# Fitting a minibinder to a DUF493 protein

The site on this DUF493 domain-containing protein from Granulosicoccus poses a problem of mixed chemistry. Oily and aromatic side chains lie among charges and polar backbone groups, so a binder must cover the former without stripping water from the latter and leaving them unpaired.

Target sequence: MSQETLIDFPADIAVKAMGLNQNDFETLVTQLLEPLLGSQVATVTTLSSKGGKYLSVSVRFTATNLEQLHAIYAALRNEPRVLYTL

Starting binder, 87 residues: SKEELKKRIKEVGRRVYKPFGEDELNEEYIDKALDKFSEEELEAILKELEEYAKNLEATLSGEAPKLKNVLRGPKEFIIKQLFAFYQ

Modelled complex:
Amino acid sequence: MSQETLIDFPADIAVKAMGLNQNDFETLVTQLLEPLLGSQVATVTTLSSKGGKYLSVSVRFTATNLEQLHAIYAALRNEPRVLYTL
Amino acid sequence: SKEELKKRIKEVGRRVYKPFGEDELNEEYIDKALDKFSEEELEAILKELEEYAKNLEATLSGEAPKLKNVLRGPKEFIIKQLFAFYQ
């Protein structure tokens, strides 16, 4: 596979997930990522869409390597309630 | 031109970034990262990013979810790395 690294680690980044604003979506995202952050305490912010139907959850942390980032996006990709990631 | 493609990628990136919050693009980092790619590669990145933006905007404007895994093309991880930084 081609080299995919654009980030110089360690790096302060935000991982963003969007889904329907229901059934405690923020907690779903934060609990999904918690075991992947090591011992870090992430800063979590949210933004609801116009009308409130969708919620974006931004998880800000210091990423240590590419494998960590791959694992995080894979977990989000596999979660059916996550509709968009960035 | 390569410079025009980089400019377009940043323009579409701002449209994508906005629904996720107040984060500003790290344009200096993005310019530097995009310099690593050929024009053909930049065109592929732009095409995937435009498709993502179109689907996201359609979902938000119609308030109906689109199909999951919208950003699944070969440039998926490159695009996510381009927009990973926050201010």

All structures and outcomes here are computed rather than measured. Each trial alters the parent, meaning the best design so far, and is compared with it. Changes always refer to binder residues.

## Trial 1: F85V+Y86P

Q: Is F85V+Y86P predicted to cost any binding?

A: No, a gain is predicted. In the binder's tail, V85 keeps target I7 but gives up A11 and I13, while P86 covers target D12, I13, A14 and R60 as tyrosine did. Proline may stiffen the tail, though neither change is tested alone. This variant becomes the parent.

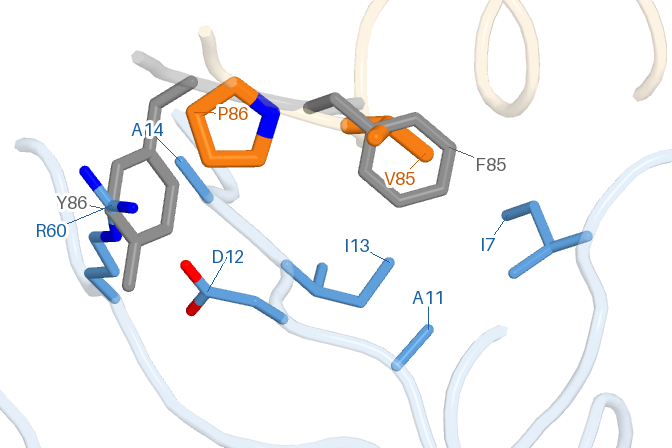
F85V and Y86P beside target I7, D12, I13 and R60, with old side chains gray, new ones orange and target residues blue. The close-ups each come from a single predicted structure, whose polar contacts are dashed; the text counts only contacts that most of the models share.

## Trial 2: F20L+E41T

Q: Would F20L+E41T be expected to raise or lower binding?

A: Neither; it would likely stay about level. In helix 1, L20 retains the phenylalanine's packing on target K16, M18 and L86 but loses Y84, suggesting that a smaller hydrophobe can serve. Position 41 hardly meets the target either way. The parent stays.

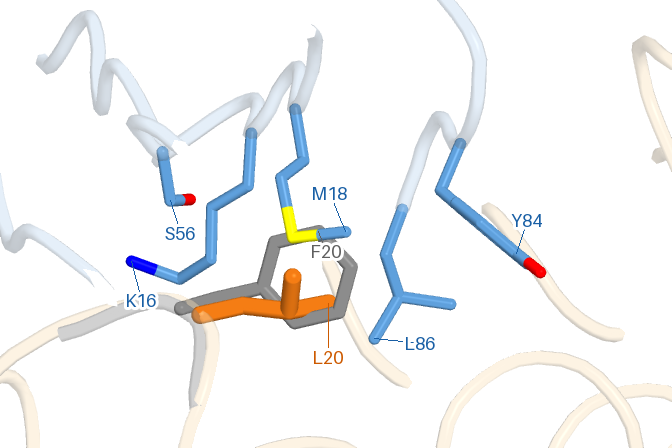
F20L with target K16, M18, S56, Y84 and L86.

## Trial 3: L60D+L82I

Q: Is L60D+L82I expected to increase affinity?

A: No; a large decrease is expected. L60 in helix 3 rests on target M18 and Y54, whereas the short, charged aspartate finds no lasting partner. In helix 4, I82 only grazes target L6, which leucine covered. Both losses of hydrophobic contact may contribute.

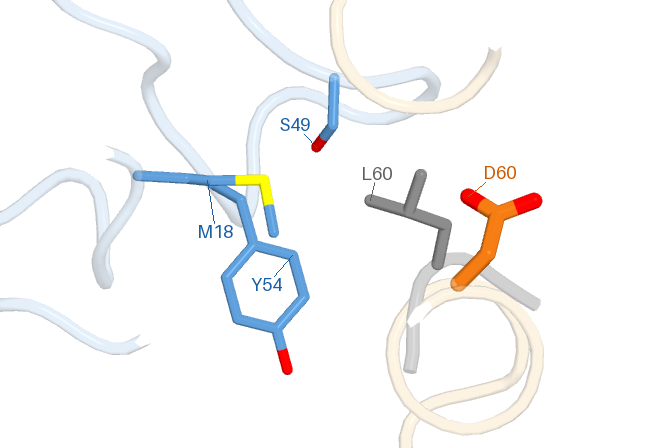
L60D with target M18, S49 and Y54.

## Trial 4: P19I+F83W

Q: Might P19I+F83W be expected to bind more poorly?

A: Yes, poorer binding is expected. Position 19 stays at the interface's fringe, and W83 in helix 4 lies against target L86 as phenylalanine did, gaining no partner for its bulk. Elsewhere, binder Y17 loses target K16. The contacts offer no clear cause.

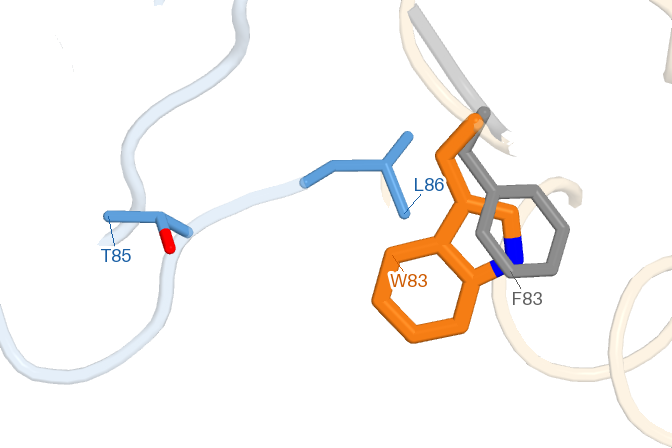
F83W with target T85 and L86.

## Trial 5: K18R+K66P

Q: With K18R+K66P, would you predict a stronger or weaker binder?

A: Stronger, by prediction. Position 18 only brushes target L47 with either residue. Loop residue K66 has no stable contact, but proline settles against target L20 and Y54. Its nonpolar ring may both cover that patch and steady the loop, although its effect is not isolated. Both changes enter the parent.

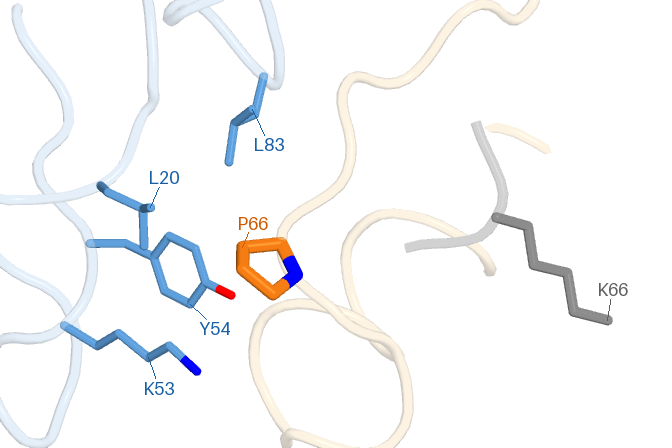
K66P near target L20, K53, Y54 and L83, with the old binder overlaid on the new pose.

## Trial 6: Y52N+P74M

Q: Claim: Y52N+P74M is predicted to bind better than the parent. Agree or disagree?

A: Disagree; predicted binding is far worse. Y52 in helix 3 packs against target Y84 and L86 and hydrogen-bonds to the T85 backbone. Asparagine bonds to Y84 instead, apparently too short to span the rest. Position 74 has no steady contact, though losing proline could alter its loop.

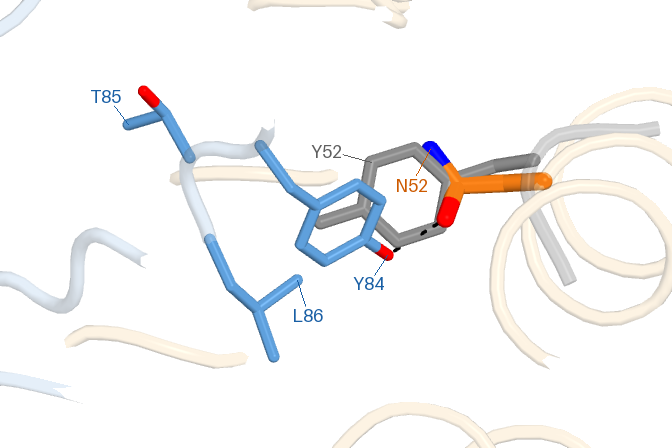
Y52N with target Y84, T85 and L86.

## Trial 7: N69D+P74L

Q: Is N69D+P74L predicted to cost any binding?

A: No; predicted binding roughly holds. Loop residue D69 keeps asparagine's packing on target Y84 and its backbone-to-backbone bond with L83, which needs no particular side chain. L74 remains off the interface, so proline seems dispensable there, pointing toward Y52N in trial 6. The parent stays.

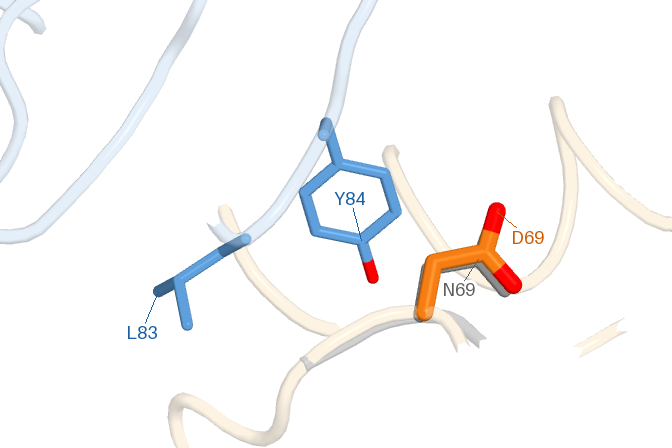
N69D with target L83 and Y84.

## Trial 8: F37W+L56W

Q: Would F37W+L56W be expected to raise or lower binding?

A: Lower it sharply, most likely. Loop residue W37 keeps target L6 and hydrogen-bonds to E4. In helix 3, W56 adds target Y54 and L83 to leucine's M18 and Y84, but binder positions 55 and 56 lose their backbone bonds to Y84. The larger ring may wedge the surfaces apart.

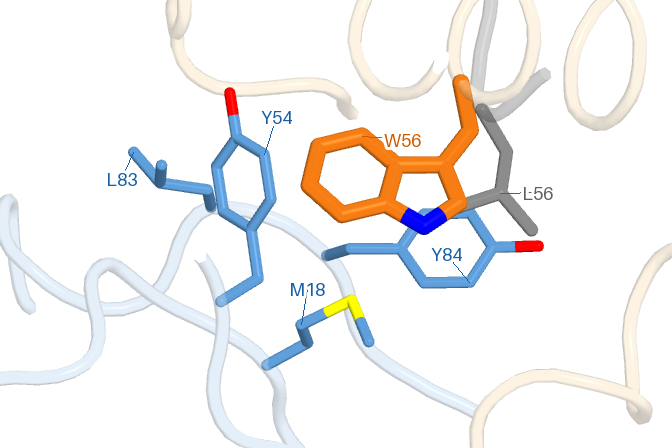
L56W with target M18, Y54, L83 and Y84.

## Trial 9: F20P+F37Q

Q: Is F20P+F37Q expected to increase affinity?

A: No; a steep drop is expected. P20 abandons target K16, M18, Y84 and L86, and proline may also distort helix 1. Polar Q37 scarcely reaches target L6, which phenylalanine covered. A new salt bridge from binder E22 to target K16 apparently cannot compensate.

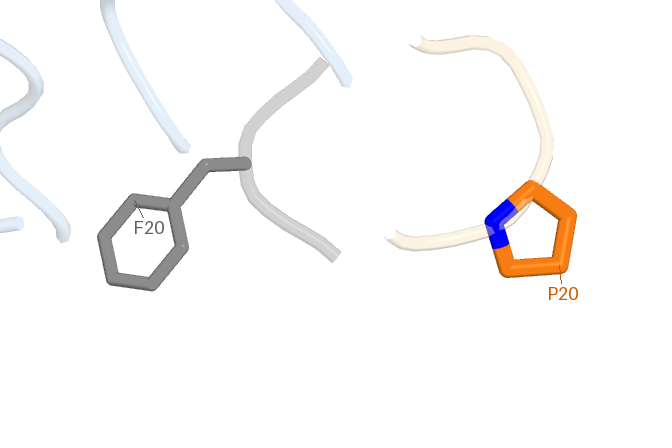
F20P, with the old binder overlaid on the new pose and no target residue near enough to draw.

## Trial 10: L60R+L67Q

Q: Might L60R+L67Q be expected to bind more poorly?

A: Yes, much poorer binding is expected. R60 on the binder still reaches target M18 but trades Y54 for S49. Loop position 67 is marginal before and after. As with aspartate, a charged residue seems a poor replacement for leucine against Y54.

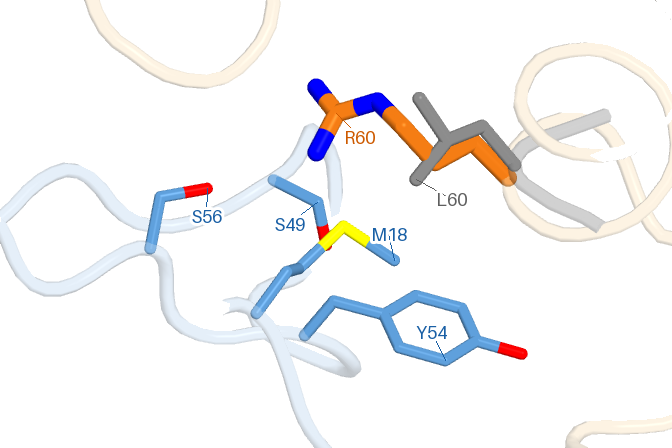
L60R with target M18, S49, Y54 and S56.

## Trial 11: Y52L+K68Q

Q: With Y52L+K68Q, would you predict a stronger or weaker binder?

A: Weaker, by prediction. L52 keeps target Y84 but loses L86 and the bond to T85. Loop residue K68 hydrogen-bonds to the backbone of target L76, R77, E79 and V82, around a helix end where carbonyls should welcome positive charge. Neutral Q68 only packs on target L83. Either loss could matter.

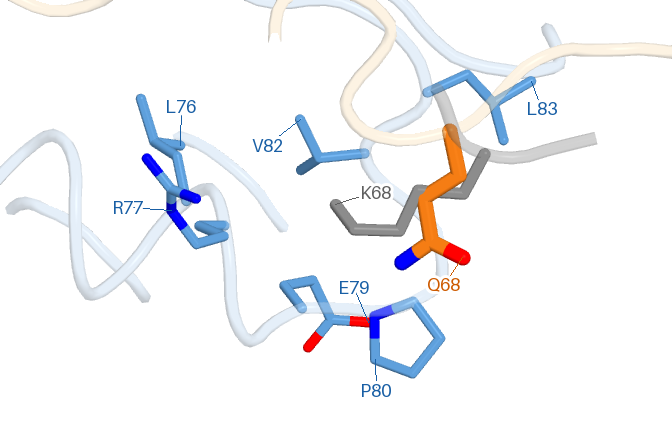
K68Q with target L76, R77, E79, P80, V82 and L83.

## Trial 12: L71V+A84I

Q: Claim: L71V+A84I is predicted to bind better than the parent. Agree or disagree?

A: Disagree; predicted binding is worse. Loop position 71 just skims target R77 either way. In helix 4, I84 keeps alanine's contact with target I13 and backbone bond to A14, and adds I7 and L69. The added bulk may displace neighbors, since binder Q81 loses target L66.

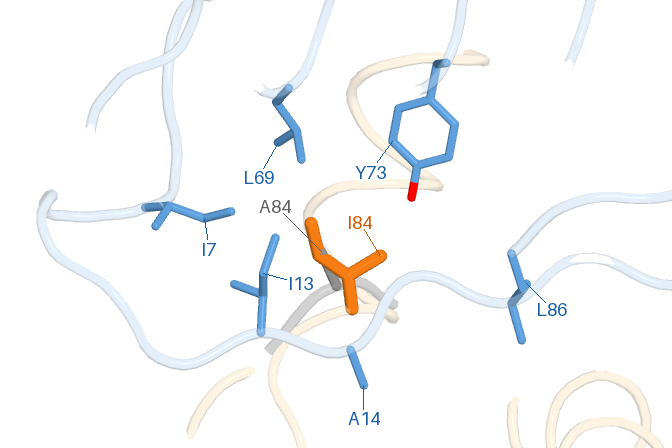
A84I with target I7, I13, A14, L69, Y73 and L86.

## Trial 13: T59V+R72Y

Q: Is T59V+R72Y predicted to cost any binding?

A: Yes, a heavy loss is predicted. V59 in helix 3 packs on target Y54 and Y84 like threonine but lacks the hydroxyl that bonds to Y84. Loop residue Y72 still touches target R77 and removes a like-charge pairing. That should help, so the missing hydroxyl is the likelier cause.

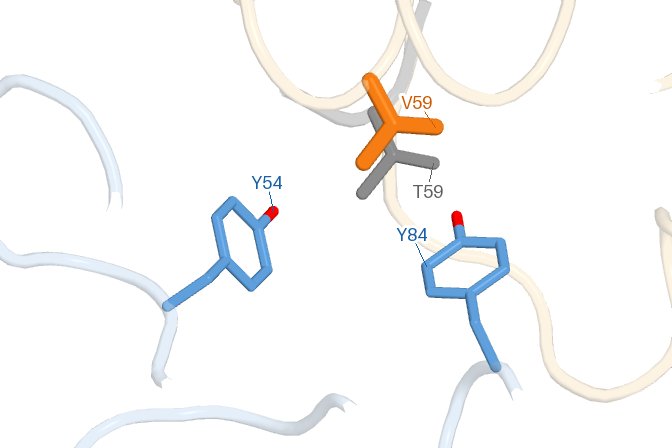
T59V with target Y54 and Y84.

## Trial 14: K68Q+L82T

Q: Would K68Q+L82T be expected to raise or lower binding?

A: Lower it greatly, most likely. Q68 again forfeits lysine's bonds to the target backbone, now touching only P80. The smaller, polar T82 largely withdraws from target L6, and binder A33 loses L6 too. Two separate anchors appear to loosen together.

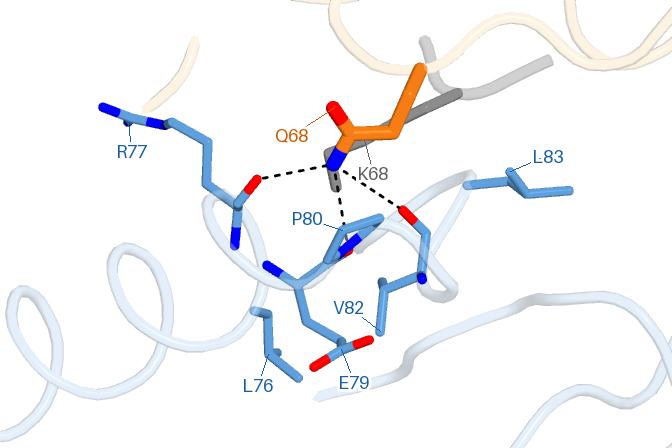
K68Q with target L76, R77, E79, P80, V82 and L83.

## Trial 15: F77Y+P86V

Q: Is F77Y+P86V expected to increase affinity?

A: No; a decrease is expected. F77 in helix 4 nestles against target L66, H70 and Y73. Tyrosine keeps H70 but exchanges the others for Q3, perhaps because its hydroxyl resists burial. V86 preserves proline's contacts and adds a backbone bond to target D12, leaving F77Y the more plausible cause.

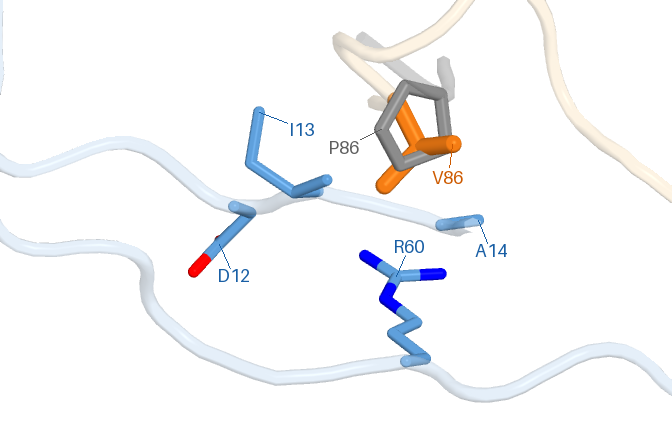
P86V with target D12, I13, A14 and R60.

## Trial 16: R18M+L60S

Q: Might R18M+L60S be expected to bind more poorly?

A: Yes, far poorer binding is expected. Binder position 18 loses only a glancing touch on target L47. S60 lets go of target M18 and Y54, and binder P66 loses L20. Serine is uncharged, so the common problem at position 60 is probably lost hydrophobic packing.

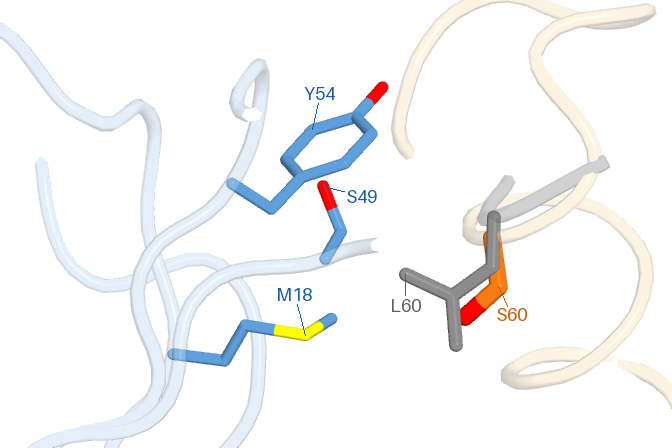
L60S with target M18, S49 and Y54.

## Trial 17: P19S+L49G

Q: With P19S+L49G, would you predict a stronger or weaker binder?

A: Weaker, by prediction. Position 19 remains peripheral near target M18, and position 49 has no steady target contact, so direct contacts explain little. Glycine may destabilize helix 3, whose Y52 loses target L86.

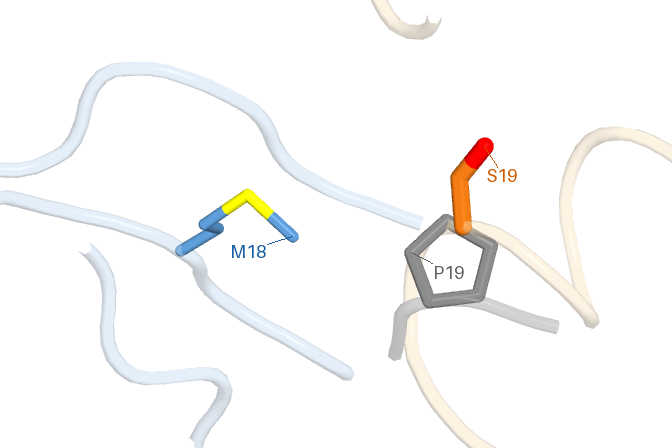
P19S with target M18.

## Trial 18: R18I+F77V

Q: Claim: R18I+F77V is predicted to bind better than the parent. Agree or disagree?

A: Disagree; predicted binding is worse. I18, like arginine, only grazes target L47. V77 keeps target H70 but falls short of L66 and Y73. Together with the tyrosine variant, this suggests a pocket suited to a large, wholly nonpolar ring.

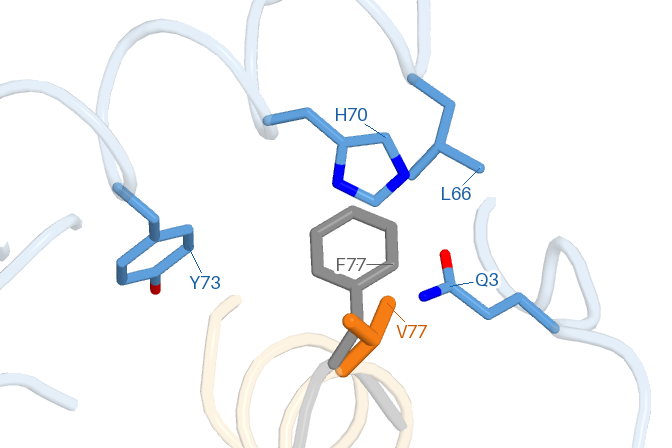
F77V with target Q3, L66, H70 and Y73.

## The best design overall

The design from trial 5 carries K18R+K66P+F85V+Y86P. It is predicted to bind far better than the starting binder, with a confidently modelled interface.

Its sequence: SKEELKKRIKEVGRRVYRPFGEDELNEEYIDKALDKFSEEELEAILKELEEYAKNLEATLSGEAPPLKNVLRGPKEFIIKQLFAVPQ

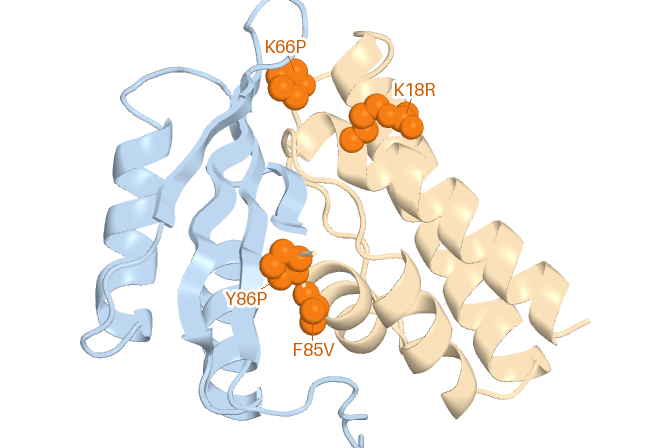
The final complex, with the target pale blue, the binder pale orange and side chains that differ from the start as orange spheres.

## What this target wants

Because changes come in pairs, preferences at single positions are inferences. The predictions favor hydrophobic cover for the target's strands around M18, Y54, Y84 and L86, supplied by binder F20 or L20, L56, L60 and P66. They favor Y52 and T59 alongside, pairing packing with hydrogen bonds, and K68 against the backbone at the end of the target's helix.

Elsewhere they favor binder F77 against target L66, H70 and Y73, F37 and L82 over target L6, a small residue at binder position 84, and a V85–P86 tail.

They disfavor polar or charged residues at binder position 60, proline at 20, glycine in helix 3, extra bulk at 56 or 84, and removing the hydrogen-bonding groups at 52, 59 or 68. Added contacts do not appear to help when they displace existing ones.